Side-chain substitutions in a nanobody modelled against septation protein SpoVG

A glutamate in a helix near the end of the target chain stood out at this site, because a run of nanobody residues reached it through both backbone and side chains. The target was septation protein SpoVG from the Bacteroidota/Chlorobiota group, possibly a single domain of it. All structures and outcomes here were computational predictions, presumably reasonable estimates but not measured results.

Target sequence: MRVLNMKKFSGSNHLRAFFDVETTEEITIKGFKIADGKNGLFIAPPSDQDKNDKKKYWDKVKMPRELKEKLTTMALAEYEKLSG

Starting nanobody (VHH) sequence: QVQLVESGGGSVQAGGSLRLSCAASGRTGSLLTMAWFRQAPGKERENVAVIKIYSGSTYYAESVKGRFTISRDNAKNTVYLQMNSLKPEDTAVYYCAATRNTYRIPRSPEAYDYWGQGTQVTVSS

Structure prediction before any mutation:
């Protein structure tokens, strides 16, 4: 599993970056995000906005907790390398 | 909203060792880089070492390479500077610094948003 196409986003205080994930099966999942919440930086999977509630989103990707933690570390390591 | 507190400074004979600590508190979860700087009297503040929080990548000023080691303990939000083989030229006030911004290896003081008040290190001949 590897992180691809990390791009810094500067239009928000909360959304920091977008990135893609290539699985070991060579599937590329696009549209992961890095966000800045109350407890610091975290990742969010690609999601769809709920058709009836514009504030609600549905994750398009589910991961076990251990895999999400590993991906978070990988993504934040790539994010910190970006030019300021 | 981020506070940095240095400790571990003091006086030591040349050839000796000291370990500095920098405890970070407040909204630390968005920090990306921490560093040590030092300032001798009458001189400009200079970078000593840098650590990237997530990758663990480090950088050292040439004058301290091989003698100083920067490390961190994420569980305690603490960064350390192990200083070995100390020389009188290492005498300075040592400052901990941190930033939330992305930089590959930020060495300028202007790249850092948060600073500690400093700890004195004195190395006698």
């Amino acid at each position: 599993m590897r992180v691809l196409n990390m791009k810094k986003f500067s239009g928000s205080n909360h959304l920091r970056a977008f990135f893609d994930v290539e699985t070991t099966e060579e599937i590329t999942i696009k549209g992961f995000k890095i966000a800045d919440g109350k407890n610091g930086l975290f990742i969010a999977p690609p999601s769809d906005q709920d058709k009836n509630d514009k504030k609600k989103y549905w994750d398009k990707v589910k991961m076990p907790r251990e895999l999400k933690e590993k991906l978070t570390t990988m993504a934040l390591a790539e994010y910190e390398k970006l030019s300021g | 909203q981020v506070q940095l507190v240095e400790s571990g400074g003091g006086s030591v004979q040349a050839g000796g060792s000291l370990r500095l600590s920098c405890a970070a508190s407040g909204r630390t979860g968005s920090l990306l880089t921490m560093a040590w700087f030092r300032q001798a009297p009458g001189k400009e503040r200079e970078n000593v070492a840098v650590i990237k929080i997530y990758s663990g990548s480090t950088y050292y000023a040439e004058s301290v390479k091989g003698r100083f080691t920067i490390s961190r303990d994420n569980a305690k939000n603490t960064v350390y500077l192990q200083m070995n083989s100390l020389k009188p030229e290492d005498t300075a006030v040592y400052y901990c610094a941190a930033t939330r911004n992305t930089y590959r290896i930020p060495r300028s003081p202007e790249a850092y948003d948060y600073w500690g008040q400093g700890t004195q290190v004195t190395v006698s001949s």

Residues were numbered sequentially along each chain, without an antibody numbering scheme. The glutamate was the target's Glu80, which faced the nanobody's CDR2 loop. CDR1 stretched from the target's Asp36, Gly37 and Leu41 to its Tyr79 and Glu80, while CDR3 met its Lys8, Asp36 and the end of its chain. Every substitution was made in the nanobody, and each design was built on and compared with the best one so far, called the working design.

Design 1 combined K52R and T102N. Lys52 lay against the target's Glu80 and hydrogen-bonded to its backbone. Thr102 hydrogen-bonded to the target's Lys8 and to the backbone from Leu82 to Gly84, and rested on Tyr79 and Leu82. The design ranked worse than the start. It had no reliable binding pose, and this result alone could not say which substitution was responsible.

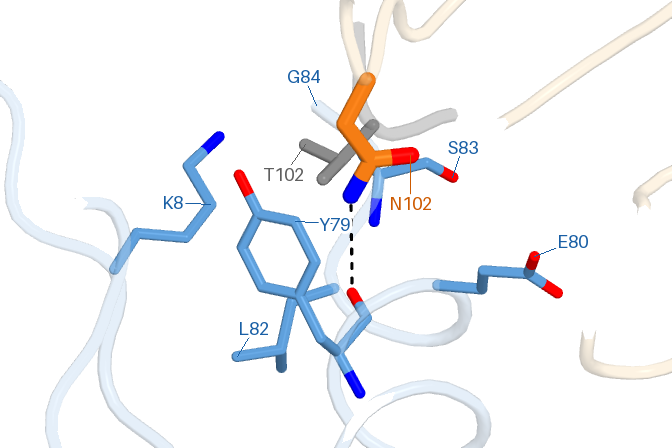
T102N, with the old side chain in gray, the new one in orange and the target's Lys8, Tyr79, Glu80 and Leu82 to Gly84 in blue. Throughout, dashed lines are the polar contacts of just the one model drawn; the discussion ignores those that don't recur across predictions.

Design 2 made K52R alone, replacing the lysine that lay against the target's Glu80. Computed binding went up, and this became the working design. Arg52 kept the lysine's contacts and also reached the target's Lys81, probably helped by its longer, flatter end. The nanobody's Leu32 gained contact with the target's Leu41, and its Thr102 with Glu80. The comparison pointed to T102N as the harmful part of design 1.

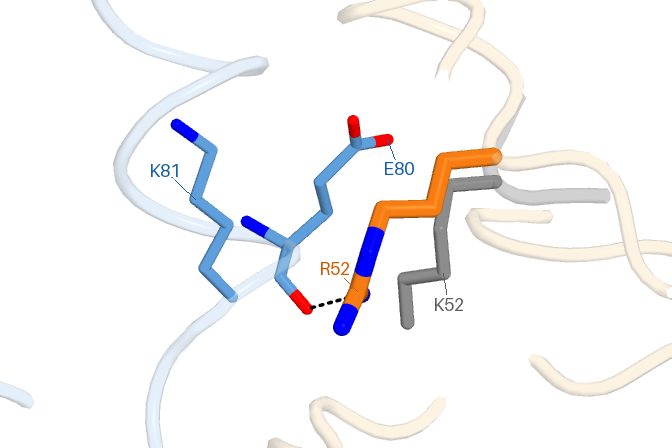
K52R beside the target's Glu80 and Lys81.

Design 3 introduced L32W in CDR1, where leucine nestled against the target's Leu41, Tyr79 and Glu80. It ranked far worse. The model could not place the nanobody with confidence, suggesting that the large, rigid indole did not fit the space leucine had filled.

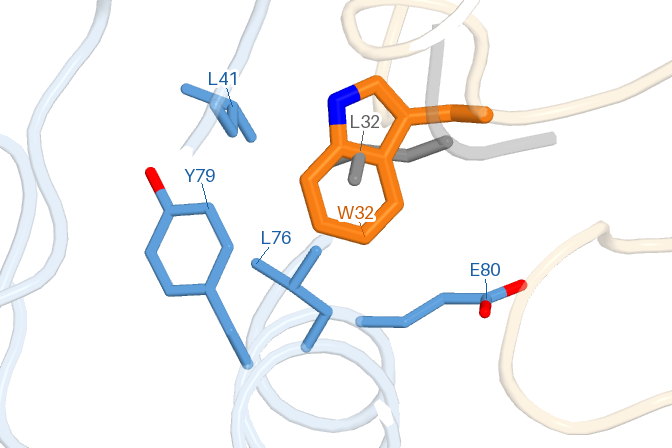
L32W among the target's Leu41, Leu76, Tyr79 and Glu80.

Design 4 paired L32Y, at the same leucine, with T102V, at the threonine that hydrogen-bonded to the target's Lys8 and terminal backbone. It was expected to be a much weaker binder, and no dependable pose emerged. Tyrosine may have crowded position 32, while valine has threonine's shape without its hydroxyl. Either could have caused the loss.

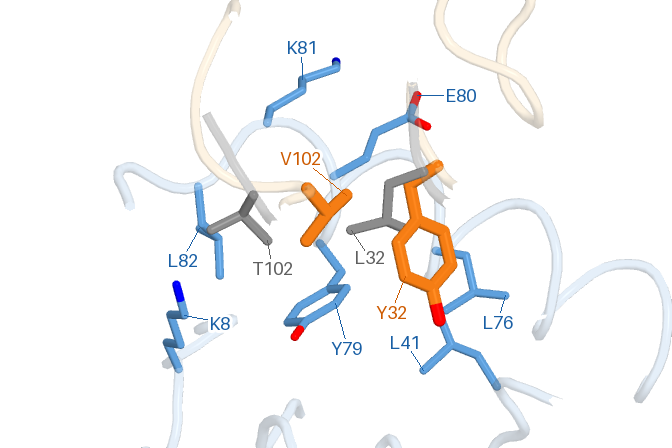
L32Y and T102V overlaid on the working design's pose, near the target's Lys8, Leu41, Tyr79, Glu80 and Leu82.

Design 5 carried R27K and Y103T. Arg27, which had begun in a salt bridge with the target's Asp36, only grazed Gly37 and Lys38 in the working design. Tyr103 made a backbone hydrogen bond with the target's Leu82. The design ranked better, and both substitutions were kept. Lys27 formed a salt bridge with Asp36 and hydrogen-bonded to the backbone of Gly37. The backbone of Thr103 bonded to Glu80 as well as Leu82, and the nanobody's Arg104 settled against the target's Ser83. A better-placed charge or a closer approach of CDR3 could each have explained the gain.

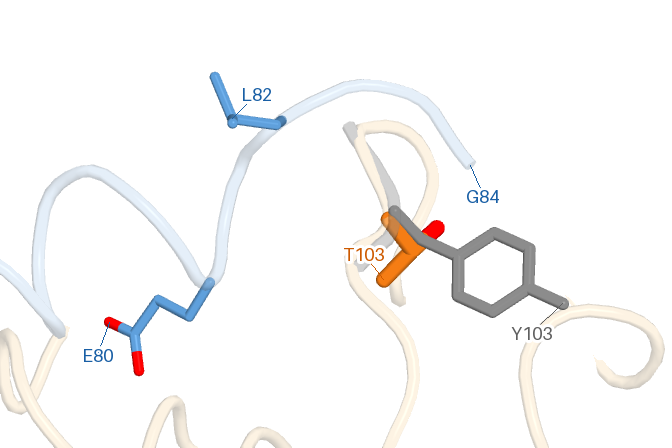
Y103T beside the target's Glu80, Leu82 and Gly84.

Design 6 joined L32E to I53V. Leu32 sat against the target's Leu41, Tyr79 and Glu80, and Ile53 hydrogen-bonded to Glu80 through its backbone. Computed binding fell sharply, leaving the pose uncertain. A carboxylate on a largely nonpolar patch, next to the target's own glutamate, seemed the likelier problem, although the valine was not tested separately.

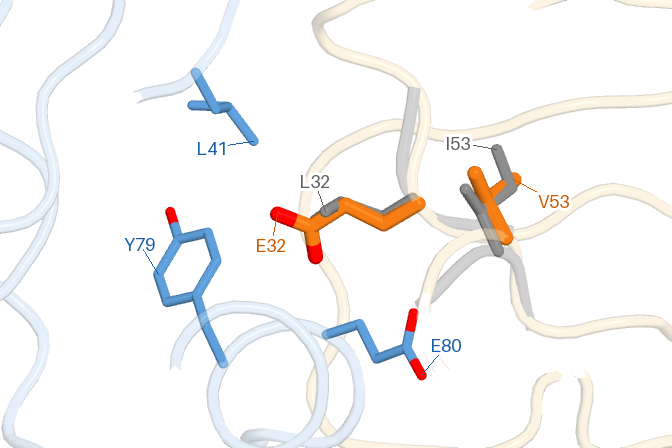
L32E and I53V overlaid on the working design's pose, with the target's Leu41, Tyr79 and Glu80.

In design 7, Y54W accompanied T102I. Tyr54 lay on the target's helix at Leu76 and Ala77, with its backbone bonded to Glu80, while Thr102 made its polar contacts with Lys8 and the chain end. This design was expected to be a weaker binder. Trp54 kept the tyrosine's contacts and extended to the target's Thr73. Ile102 still fitted against the target but lost threonine's hydrogen bonds. The nanobody's Leu32 also lost contact with Glu80, Arg52 with Lys81, and Thr103 its backbone bond to Glu80. Added nonpolar surface apparently did not make up for these losses.

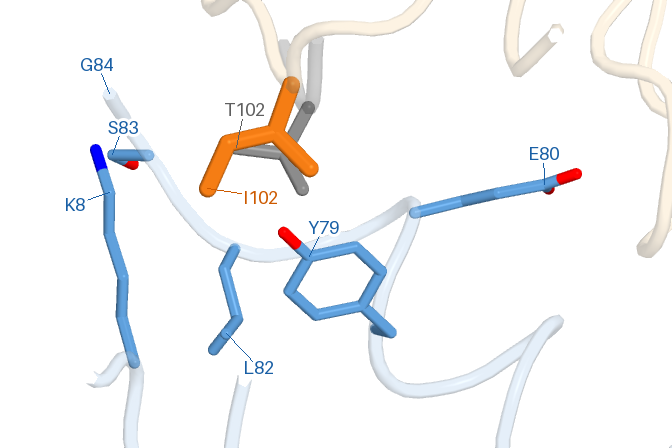
T102I among the target's Lys8, Tyr79, Glu80 and Leu82 to Gly84.

Design 8 contained G29A and R104S. Gly29 shared a backbone hydrogen bond with the target's Leu41, and Arg104 leaned on Ser83. The design ranked far worse and yielded no trustworthy pose. Glycine permits close approaches and backbone angles that even a methyl group can hinder, but the pair did not separate that effect from the loss of the arginine.

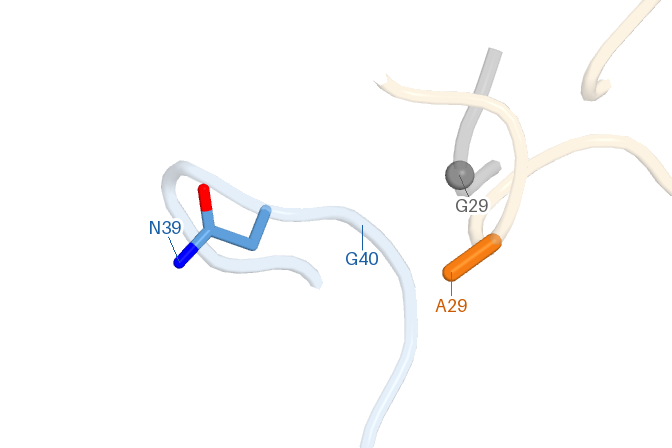
G29A next to the target's Asn39 and Gly40.

Design 9 used K27R and T102N, changing the lysine paired with the target's Asp36 and the threonine bonded to its Lys8. Computed binding went down steeply, and the model settled on no clear pose. Arg27 had been compatible with a defined interface earlier, so Asn102 was again the main suspect, though the reversal at position 27 may have added to the cost.

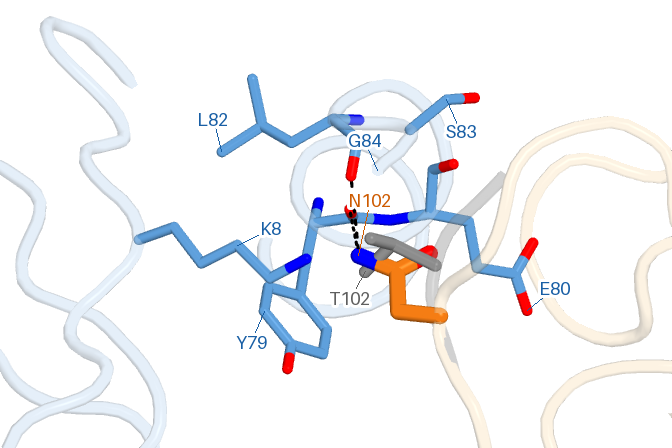
T102N near the target's Lys8, Tyr79, Glu80 and Leu82 to Gly84.

Design 10 made the single substitution G29I, at the glycine whose backbone paired with the target's Leu41. A much weaker binder was predicted, without a reliable pose. With nothing else changed, this supported the inference that the position had little room for a side chain or needed glycine's flexibility.

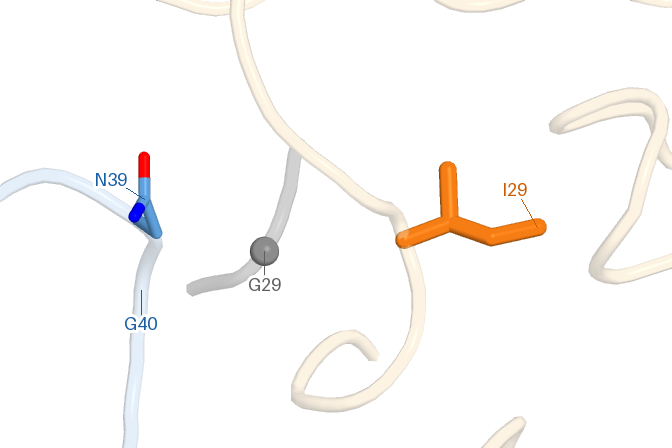
G29I overlaid on the working design's pose, beside the target's Asn39 and Gly40.

Design 11 placed serine at two sites, G29S and T102S. Gly29 bonded to the target's Leu41, and Thr102 both hydrogen-bonded to Lys8 and rested on Tyr79, Glu80 and Leu82. It ranked far worse, and its placement was uncertain. Ser29 may have posed the same problem as other side chains there. Ser102 kept a hydroxyl but lacked the methyl group that probably helped seat threonine.

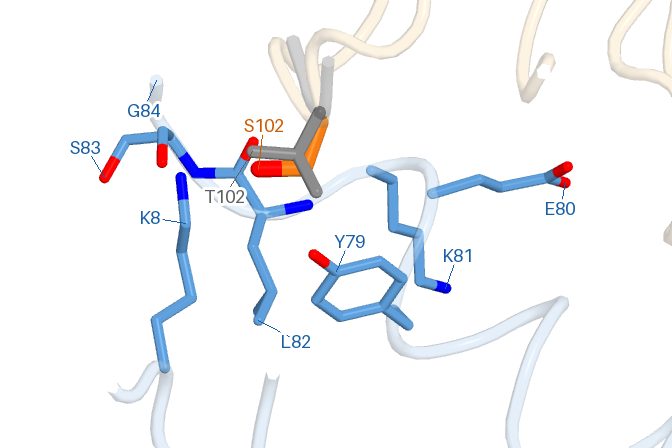
T102S overlaid on the working design's pose, with the target's Lys8 and Tyr79 to Gly84.

Design 12 combined S30H with T102N. Ser30 hydrogen-bonded to the target's Asp36, and Thr102 to Lys8 and the backbone of Leu82 and Ser83. Computed binding dropped a long way. His30 kept the bond to Asp36 and touched Gly40, but the nanobody's Lys27 lost its hold on Asp36 and Gly37. Asn102 gave up threonine's hydrogen bonds for ones to the backbone of Tyr79 and Gly84. The nanobody's Tyr54 gained contact with Glu80 as Leu32 lost it. Both loops seemed disturbed, so neither substitution could take all the blame.

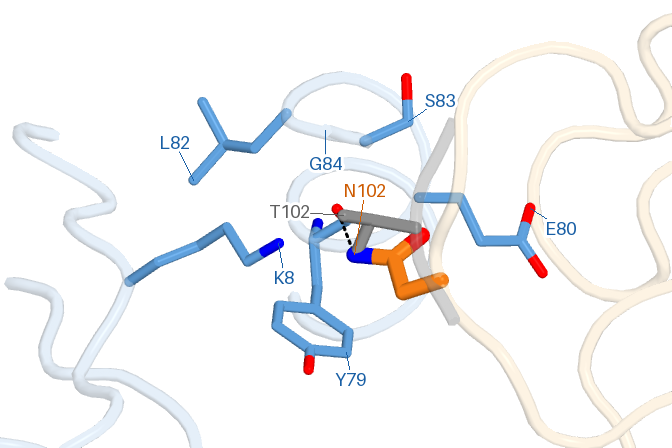
T102N with the target's Lys8, Tyr79, Glu80 and Leu82 to Gly84.

Design 13 replaced two CDR3 arginines through R100Q and R104T. Arg100 formed a salt bridge with the target's Asp36, and Arg104 touched Ser83. It was expected to be a stronger binder and became the working design. Gln100 had no lasting contact with the target, while Thr104 stayed against Ser83, so the contacts did not explain the gain. Less positive charge may have helped, since Arg100 had started out near the target's Arg16.

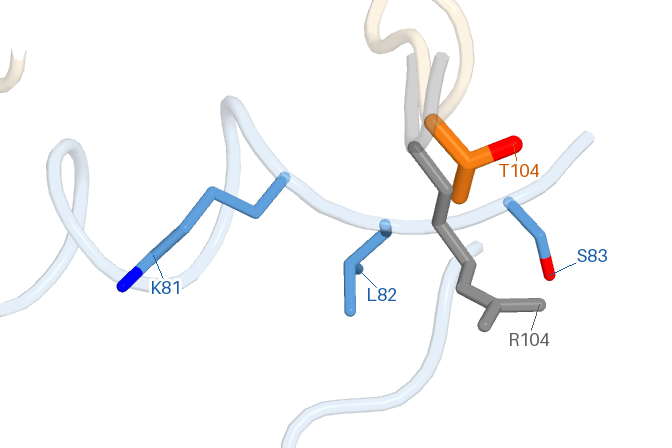
R104T beside the target's Lys81, Leu82 and Ser83.

Design 14 introduced S55K in CDR2, where serine hydrogen-bonded to the target's Glu80 through both backbone and side chain. The design ranked far worse, with no well-defined pose. Although lysine complements glutamate in charge, it was probably too long to replace a short hydroxyl held close to the carboxylate.

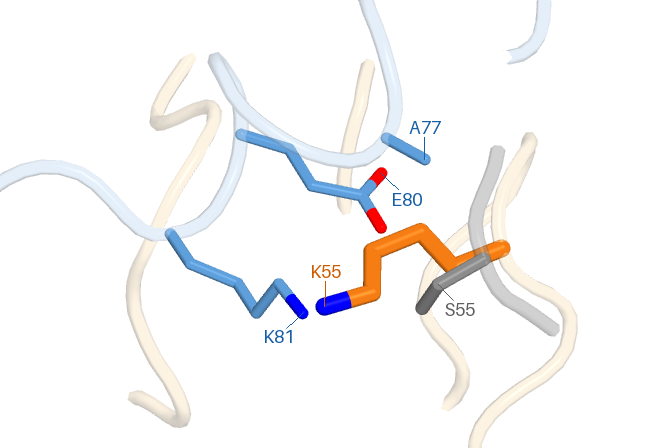
S55K overlaid on the working design's pose, near the target's Ala77, Glu80 and Lys81.

Design 15 carried T104S and I105T. Thr104 rested on the target's Ser83, and Ile105 had no persistent contact with the target. Computed binding went up, and both substitutions were carried forward. Ser104 still touched Ser83 and Thr105 stayed clear, leaving the gain unexplained by contacts. The tolerance of Ser104 here also made G29A the likelier cause of the loss in design 8.

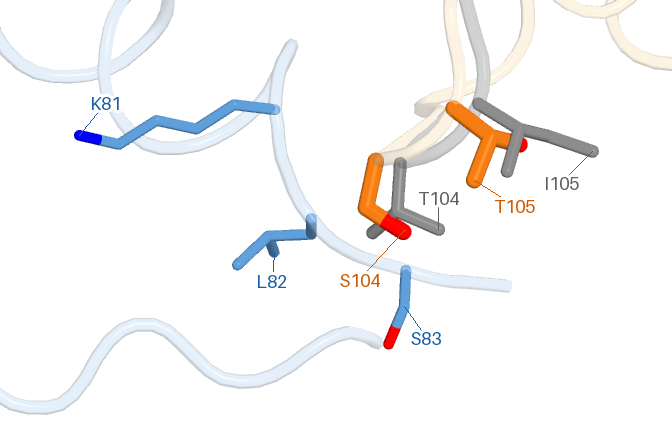
T104S and I105T with the target's Lys81, Leu82 and Ser83.

Design 16 made S55Y, again at the serine bonded to the target's Glu80. It was expected to bind much more weakly, and the model gave no firm placement. Tyrosine offered a hydroxyl, but at the far end of a bulky ring, where it presumably could not reproduce serine's bond.

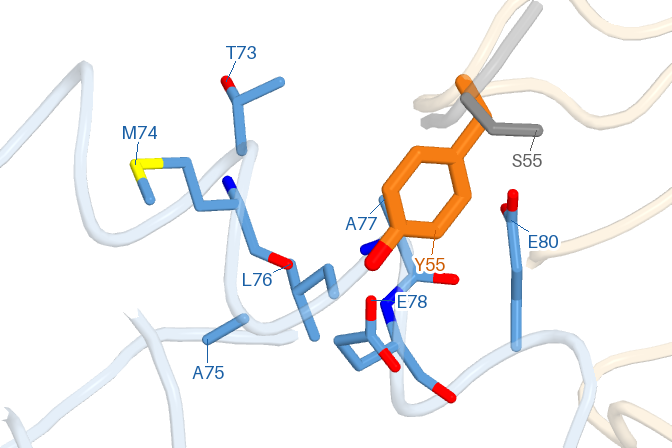
S55Y overlaid on the working design's pose, beside the target's Thr73 to Glu78 and Glu80.

Design 17 paired Y54H with S55G. Tyr54 covered the target's Leu76 and Ala77, and both nanobody residues hydrogen-bonded to Glu80. This design ranked far worse and lacked a dependable pose. Histidine offered the helix a smaller, more polar ring, and glycine removed the hydroxyl, so either or both may have loosened CDR2.

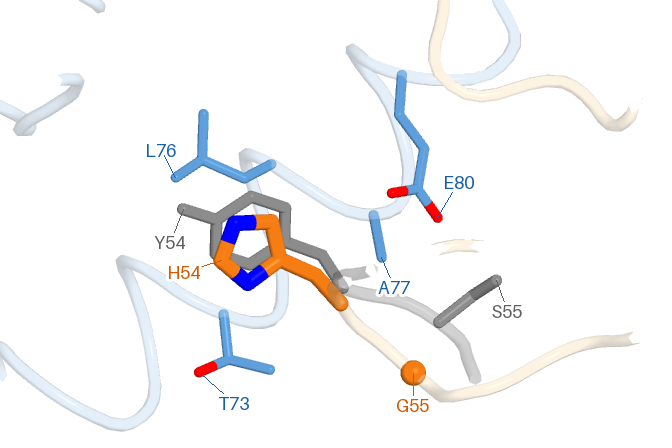
Y54H and S55G overlaid on the working design's pose, with the target's Thr73, Leu76, Ala77 and Glu80.

Design 18 combined S30P and L32I. Ser30 hydrogen-bonded to the target's Asp36, and Leu32 contacted Leu41, Tyr79 and Glu80. Computed binding fell heavily, and no pose could be trusted. Proline removed the hydroxyl and constrained the backbone, while isoleucine moved the branch point closer to the main chain. Their effects could not be separated.

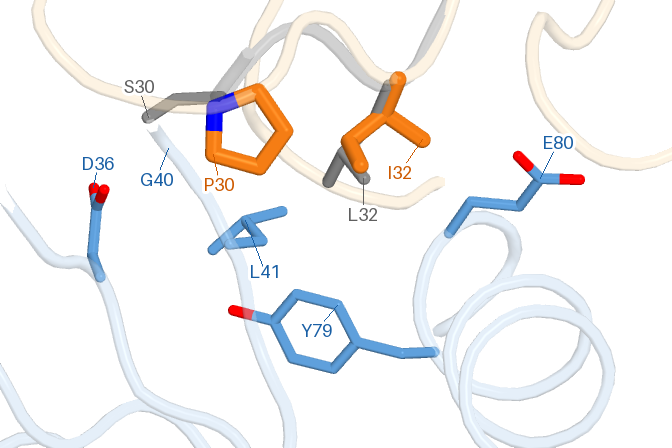
S30P and L32I near the target's Asp36, Gly40, Leu41, Tyr79 and Glu80.

Design 15 was the best overall. It ranked far better than the start, had a confidently predicted interface, and differed from the starting nanobody by R27K, K52R, R100Q, Y103T, R104S and I105T.

Final nanobody sequence: QVQLVESGGGSVQAGGSLRLSCAASGKTGSLLTMAWFRQAPGKERENVAVIRIYSGSTYYAESVKGRFTISRDNAKNTVYLQMNSLKPEDTAVYYCAATQNTTSTPRSPEAYDYWGQGTQVTVSS

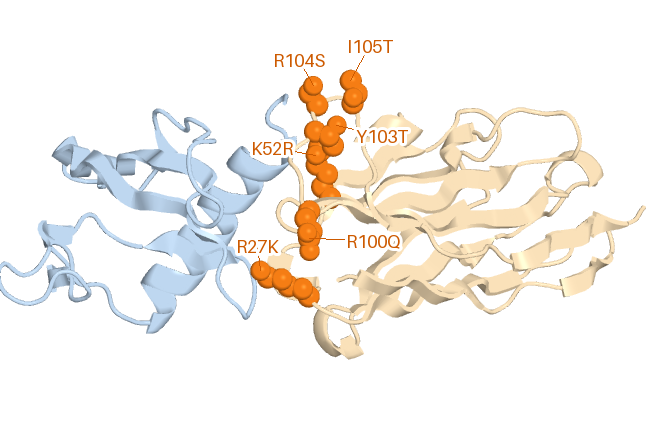
The whole final complex, with the target in pale blue, the nanobody in pale orange and the side chains that differ from the start as orange spheres.

The predictions favored a binder that surrounded the target's Glu80, with arginine at position 52 lying along Glu80 and Lys81, the backbone of residues 53 to 55 supplying hydrogen bonds, and a short hydroxyl at 55. Tyr54 covered the neighboring Leu76 and Ala77. In CDR1, the favored arrangement had Lys27 and Ser30 engaging the target's Asp36, glycine at 29 pairing with the backbone of Leu41, and leucine at 32 fitting against Leu41, Tyr79 and Glu80. In CDR3, it had threonine at 102, combining a hydroxyl for the target's Lys8 and terminal backbone with a compact surface for Tyr79 and Leu82. Uncharged polar residues were favored at 100 and 103 to 105, although these all arrived in pairs of substitutions, and the salt bridge from position 100 appeared dispensable.

The predictions argued against a side chain at position 29, bulk or negative charge at 32, long or large residues at 55, and replacing Thr102. Only G29I, L32W, S55K, S55Y and, by comparison, T102N were isolated, so the other warnings were less certain.